# A nanobody interface with a CRM domain

The starting design is a nanobody (VHH) of 119 residues that sits against a helical surface and a neighbouring loop of its target, a CRM domain-containing protein from Gammaproteobacteria. All structures and binding outcomes here are computed, not measured.

Target sequence: MTANNHYQKDVMTQLSNNQVKFLRGKAHSLKPIVMVGANGVTDNVLEEINIALNHHELIKIKVRAEEREDKQAMIDHICQQTKAAKIQVIGHNLSIYRKSANPKIILPK

Starting design: QVQLQESGGGLVQAGGSLRLSCAASGSTDGILFVGWYRQAPGKEREFVAAITPDGSTYYRDSVKGRFTISRDNAKNTVYLQMNSLKPEDTAVYYCAAKVETDSEYKDYWGQGTQVTVSS

Backbone model:
Amino acid sequence: MTANNHYQKDVMTQLSNNQVKFLRGKAHSLKPIVMVGANGVTDNVLEEINIALNHHELIKIKVRAEEREDKQAMIDHICQQTKAAKIQVIGHNLSIYRKSANPKIILPK
Amino acid sequence: QVQLQESGGGLVQAGGSLRLSCAASGSTDGILFVGWYRQAPGKEREFVAAITPDGSTYYRDSVKGRFTISRDNAKNTVYLQMNSLKPEDTAVYYCAAKVETDSEYKDYWGQGTQVTVSS
Repeated sequence: MTANNHYQKDVMTQLSNNQVKFLRGKAHSLKPIVMVGANGVTDNVLEEINIALNHHELIKIKVRAEEREDKQAMIDHICQQTKAAKIQVIGHNLSIYRKSANPKIILPK
Repeated sequence: QVQLQESGGGLVQAGGSLRLSCAASGSTDGILFVGWYRQAPGKEREFVAAITPDGSTYYRDSVKGRFTISRDNAKNTVYLQMNSLKPEDTAVYYCAAKVETDSEYKDYWGQGTQVTVSS
């Protein structure tokens, strides 16, 4: 059971296909800001992701797992706990997006 | 590059207060946040609090309402005011900064300061 953050922000906004495509284009040049490895998706990792999302809105995370099913579970857990939209997964690189209180990225319609 | 030096740790009775300081020297360009982490013997290092250049603050749930992070930009110093201290707060407290450079993100750590809360 991975529900260790009971003070989650309830952000239910879904992105249009056009918005996701736009964000995928921006994600290509990003460098990973957080690495998730042997210790998994810890509270420390989640809080660093939360801070990074608030500042950058679109971030890249390197997710290391031995098996594809474990990687997918980590990705799902990250997105669920941070309420961020999954933008792209390429290899071990996950890109996610969450609108901040001070928006920095102007999304297309 | 940034260098971080913690101070203000010590021995205090339960219910007491301490203020930790994290003085930054060198370049502060590219700092995403400055944070406090703590590590008790036999436990993993855990996040405590963080502050960003725009003044936003973040706290682990167990310290909300008791700890306050702040900064003094003129002194390049981040503070952690710790009130209503409990024996469970006993740990080495580390200041850390996550910094964006041209090619990567880097973490810089201070050397740590001991906080001991006696019953």

Numbering runs sequentially along each chain, not by an antibody scheme. Target residues are always marked as such; all others are the nanobody's.

In CDR1, L32 rests against target I33, A52 and H55, and F33 against target E48 and I51. Y58 in CDR2 meets target I51 and N54. In the framework, Y37 hydrogen-bonds to target E48, while R45 and F47 make backbone hydrogen bonds with target N44. In CDR3, K98 and E100 form salt bridges with target E48 and K31 respectively, and Y105 lies along target K31, P32 and I33.

Each candidate is made from the template, the best design so far, and compared with it.

## CDR1 and the target's histidines

What does L32E do?

Prediction: Binding is improved in the model, and this becomes the template. Glutamate keeps leucine's contact with target I33, leaves target A52 and hydrogen-bonds to target H55 and H56. Reaching both histidines may outweigh the loss of Y58's hydrogen bond to target N54.

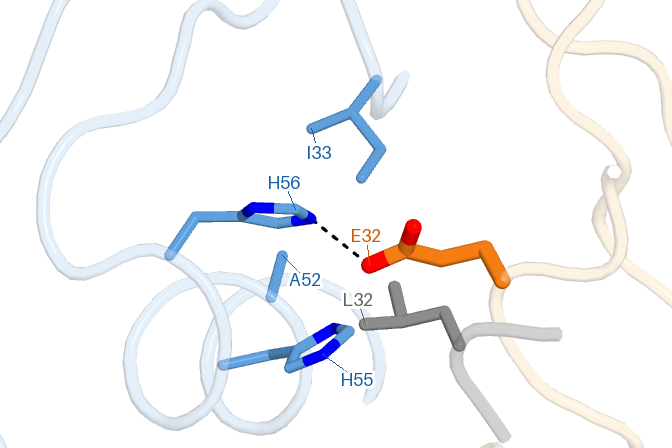
L32E beside target I33, A52, H55 and H56, with the old side chain gray, the new one orange and target residues blue. Dashes in these pictures mark polar contacts in a single prediction; the text counts only contacts that most of the models share.

## CDR3 and the neighbouring aromatic residues

How does D102Y fare?

Prediction: It ranks about level, so the template stays. Both residues make a backbone hydrogen bond with target K31, which may explain why the side chain matters little.

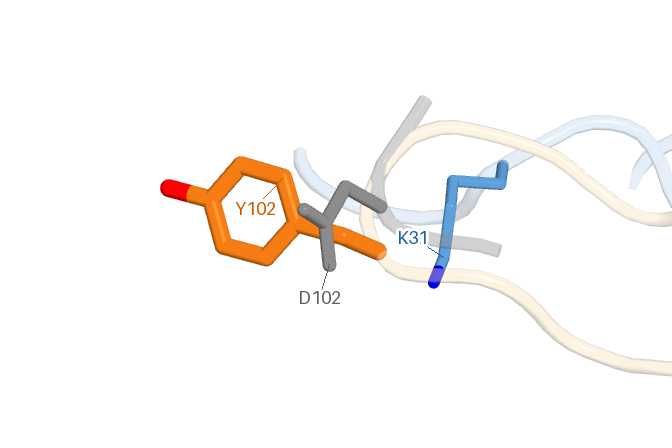
D102Y beside target K31.

What about E100D + D102E + E104D?

Prediction: The candidate scores far below the template, with no reliable placement on the target. Charges are preserved, but side-chain lengths change. A shorter D100 may miss the salt bridge to target K31, though no substitution is isolated.

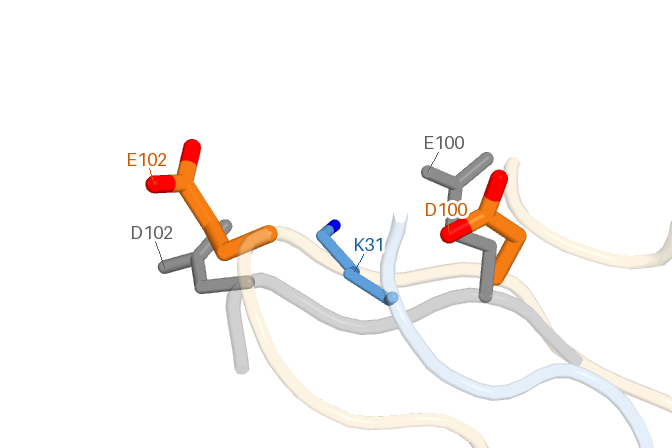
E100D + D102E near target K31, overlaid on the template's pose.

What follows from F33L + K98Y?

Prediction: A large predicted loss, with the docking left uncertain. In the template, F33 touches target E48 and I51, while K98 pairs with target E48 and hydrogen-bonds to the backbone of target I33. Tyrosine cannot supply that positive charge, although either substitution could be responsible.

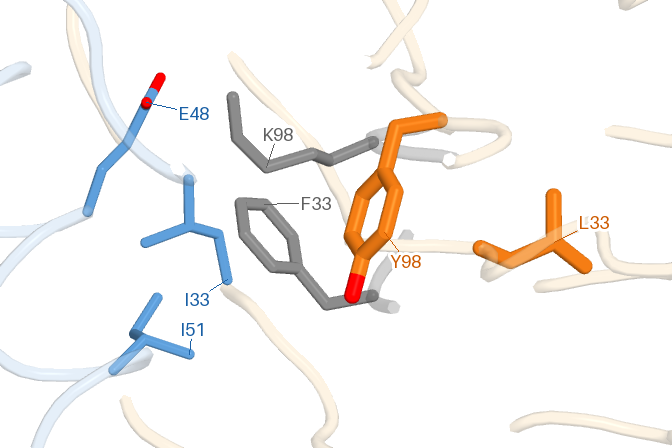
F33L + K98Y on the template's pose, with target I33, E48 and I51.

How does E100Y compare?

Prediction: It ranks far lower, and no dependable complex emerges. A bulky neutral ring replaces the glutamate paired with target K31, suggesting that this salt bridge helps anchor CDR3.

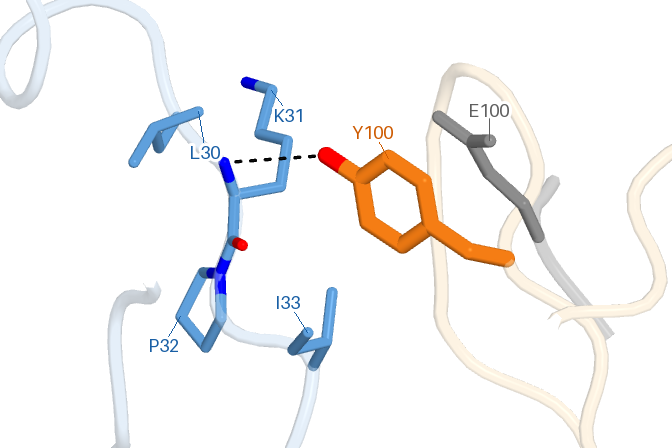
E100Y with target L30, K31, P32 and I33.

Where does T52F + Y58L + S103W land?

Prediction: Far behind, without a clear binding mode. T52 and S103 only graze target I51 and K31 respectively, whereas Y58 lies against target I51 and N54. The added bulk, the missing tyrosine ring or both may be at fault.

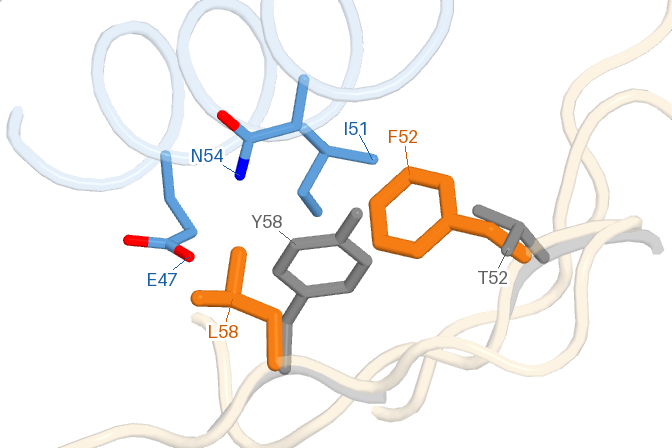
T52F + Y58L on the template's pose, near target E47, I51 and N54.

What happens with K98Y + Y105D?

Prediction: Modelled binding is sharply reduced, and the nanobody's position is unresolved. The pair removes both the charge facing target E48 and the ring covering target K31, P32 and I33. Their costs cannot be separated.

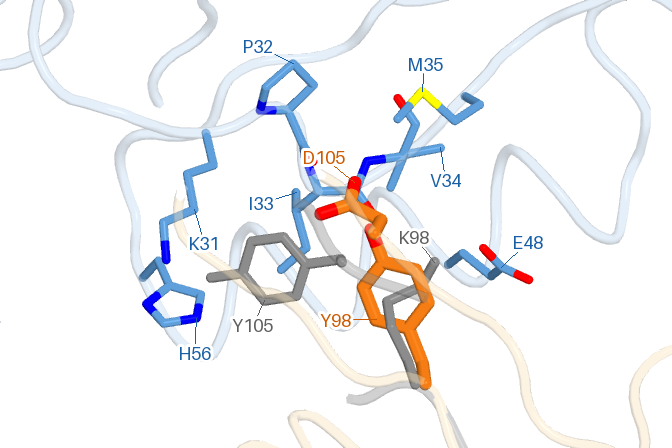
K98Y + Y105D on the template's pose, with target K31 through M35, E48 and H56.

And T101R + S103I?

Prediction: This falls far below the template and has no convincing docked structure. T101 makes a backbone hydrogen bond with target K31, which S103 only brushes. Charge repulsion or an altered loop shape is possible, but the contacts do not settle the cause.

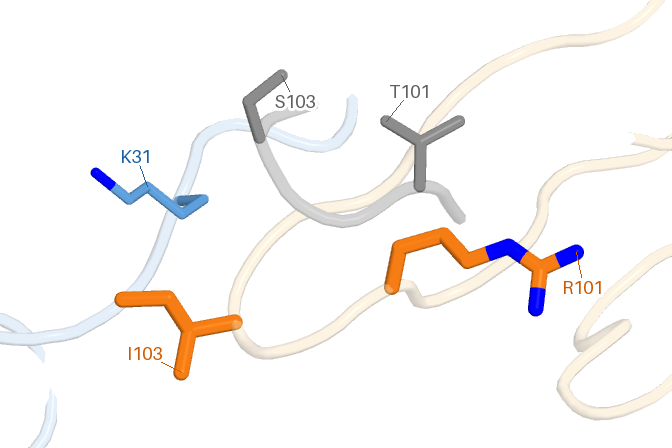
T101R + S103I beside target K31.

## CDR1 and CDR3 around the target loop

What does E32F + T101G do?

Prediction: It comes out ahead and becomes the template. Phenylalanine trades glutamate's hydrogen bonds for broad contact with target I33, I51, A52, H55 and H56, whose aliphatic groups and histidine rings plausibly suit an aromatic partner. G101 keeps the backbone bond with target K31, and Y105 gains one with target P32, while F33 slips off target I51. Neither substitution can take sole credit.

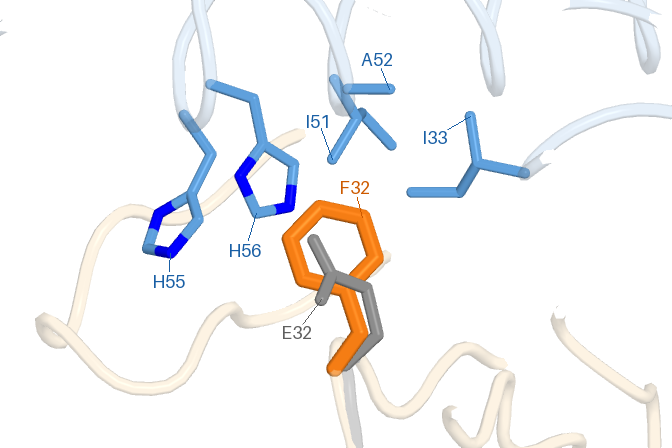
E32F among target I33, I51, A52, H55 and H56.

How does G30R + S103E + D107N fare?

Prediction: A predicted gain, and all three substitutions enter the template. N107 removes a negative charge near target E48, which may relieve repulsion. However, R30 brings a positive charge near target K31, E103 stays peripheral and Y37 loses its hydrogen bond to target E48, so the contacts explain the gain only partly.

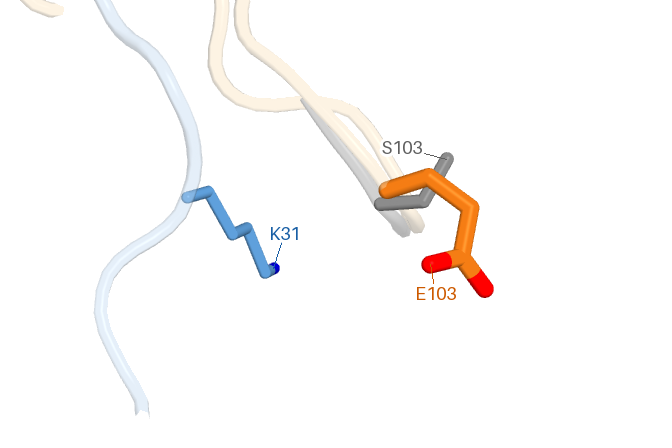
S103E near target K31.

What about D102W + E104L?

Prediction: The pair ranks lower. In this template, E104 touches target P32 and M35 and forms a salt bridge with target K62. Leucine keeps only the methionine contact, and W102's backbone hydrogen bond with target K31 apparently fails to compensate.

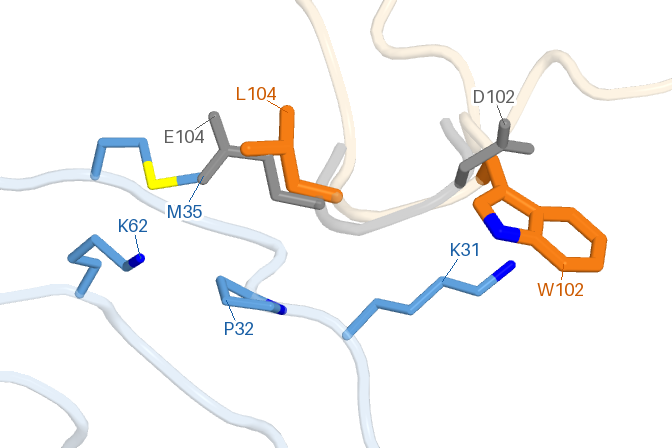
D102W + E104L with target K31, P32, M35 and K62.

How does F32L + G101T + Y105W compare?

Prediction: It scores below the template. Of phenylalanine's partners, the smaller leucine retains only target A52 and H55. T101 preserves its backbone bond, while W105 reaches target H56 but loses the backbone bond with target P32. E104 also loses its contacts, so several changes may contribute.

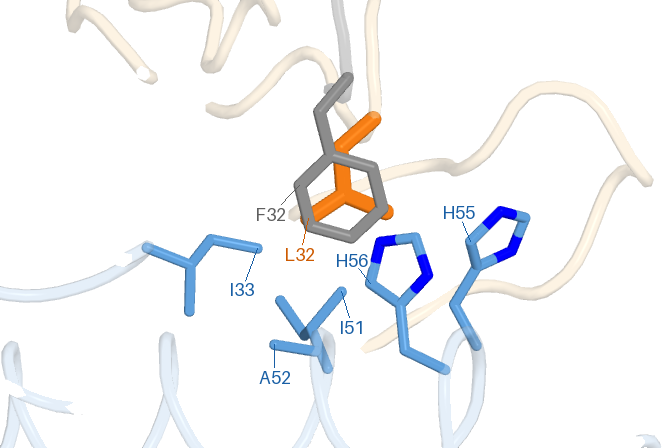
F32L among target I33, I51, A52, H55 and H56.

What follows from F32P + T52N + P53V?

Prediction: Expected binding is greatly reduced, with no trustworthy orientation. T52 and P53 lie at the fringe, near target H55. Proline removes F32's broad contact and constrains the backbone, making it a plausible but unproven cause.

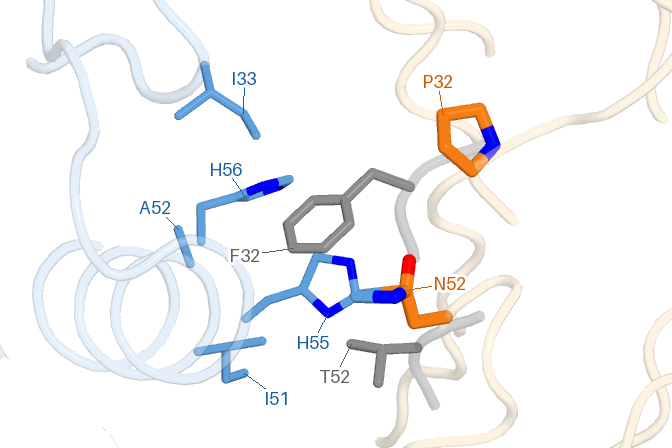
F32P + T52N with target I33, I51, A52, H55 and H56.

## The target's strands and helical face

What does E104R do?

Prediction: It brings a large predicted loss. Arginine holds no lasting contact where glutamate meets target P32, M35 and K62, probably because the lysine now faces a like charge. E100's salt bridge with target K31 also disappears, suggesting that the disturbance spreads along CDR3.

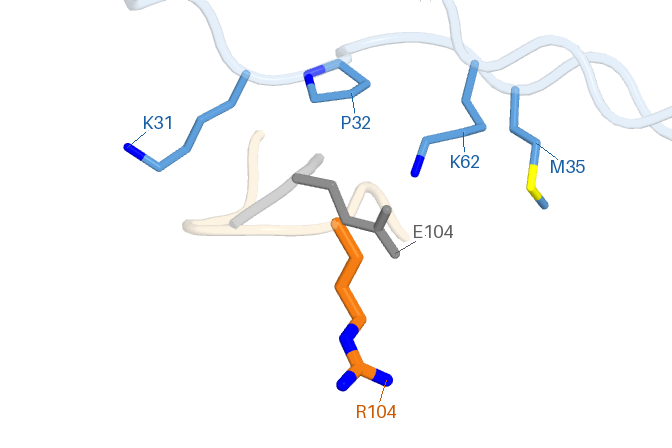
E104R with target K31, P32, M35 and K62.

And F33M?

Prediction: Computed binding is essentially unchanged, and the template keeps F33. Methionine touches target I51 as phenylalanine does, so a hydrophobic side chain without a ring seems sufficient.

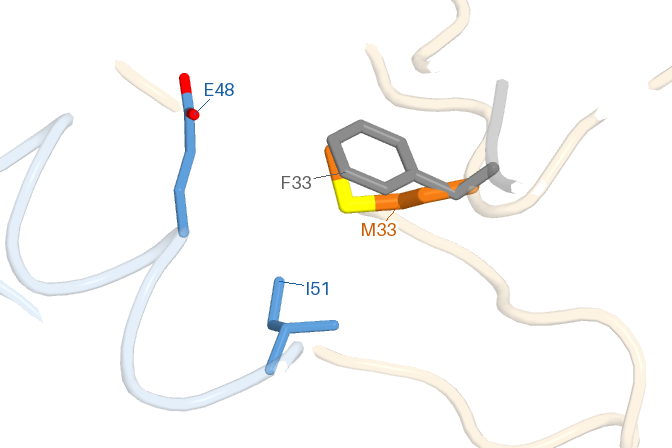
F33M beside target E48 and I51.

Where does Y58W + K98H + E104M land?

Prediction: Far behind the template. W58 still meets target I51 and N54, and H98 keeps the hydrogen bond to the backbone of target I33. The salt bridges to target E48 and K62 both vanish, however, which points to lost charge pairing as a likely contributor.

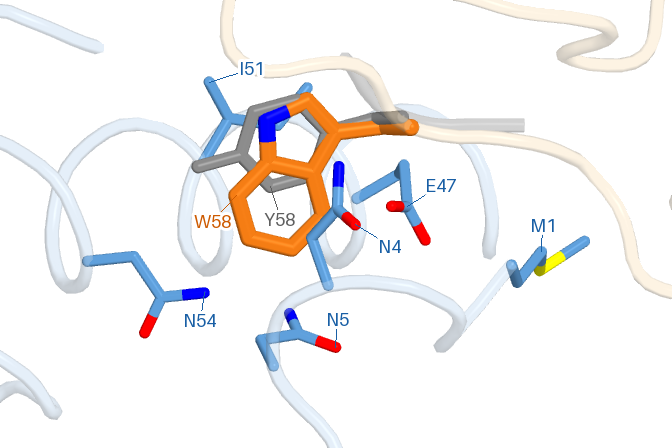
Y58W with target E47, I51 and N54, plus target M1, N4 and N5.

What happens with F32T + Y58R?

Prediction: The candidate ranks much lower and cannot be placed with confidence. It removes the rings facing the target's histidine patch and target I51 and N54. A small polar residue and a charged one may be poor replacements for those flat surfaces.

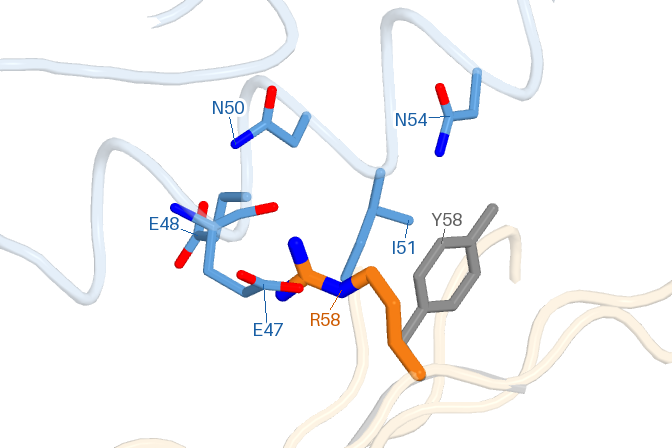
Y58R on the template's pose, near target E47, E48, N50, I51 and N54.

How does Y58T + Y105W fare?

Prediction: It scores far below the template. The shorter T58 keeps target I51 but loses target N54. W105 retains tyrosine's contacts and adds target H56, yet E104 loses its salt bridge to target K62. That bridge breaks in both candidates carrying Y105W, hinting that the larger ring shifts CDR3, though neither isolates it.

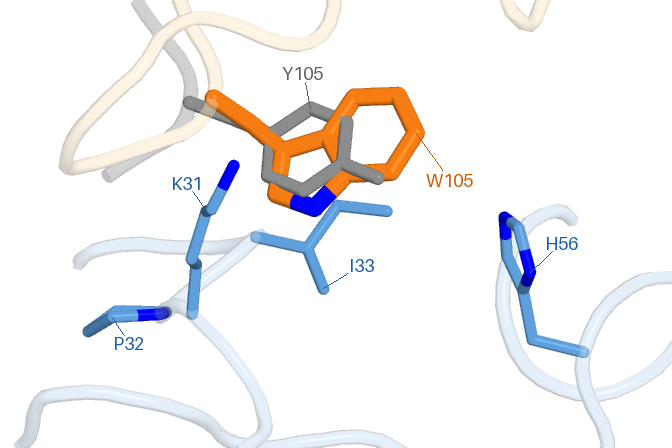
Y105W with target K31, P32, I33 and H56.

## The whole interface

The best design carries G30R + L32F + T101G + S103E + D107N relative to the start. It ranks far above the starting design, and its interface is predicted with confidence.

Final sequence: QVQLQESGGGLVQAGGSLRLSCAASGSTDRIFFVGWYRQAPGKEREFVAAITPDGSTYYRDSVKGRFTISRDNAKNTVYLQMNSLKPEDTAVYYCAAKVEGDEEYKNYWGQGTQVTVSS

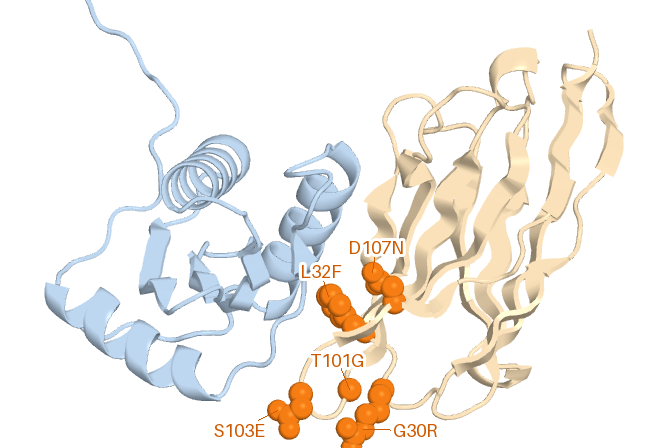
The final complex, with the target pale blue, the nanobody pale orange and side chains that differ from the start as orange spheres.

On the helical face, the predictions favor phenylalanine at position 32, spanning the patch from target I33 to target H55 and H56. They also favor a hydrophobic phenylalanine or methionine at 33, and keeping tyrosine at 58 against target I51 and N54. Framework R45 and F47, never varied, supply backbone bonds with target N44.

In CDR3, they favor complementary charges: K98 for target E48, E100 for target K31 and E104 for target K62. G101 and Y105 hold the target loop through backbone bonds, and a neutral residue at 107 may help beside target E48. Position 102 accepts either aspartate or tyrosine.

The changes to avoid, according to the predictions, are removing or reversing those paired charges and, on the less direct evidence of combined substitutions, stripping the rings from 32, 58 or 105 or enlarging 105 to tryptophan.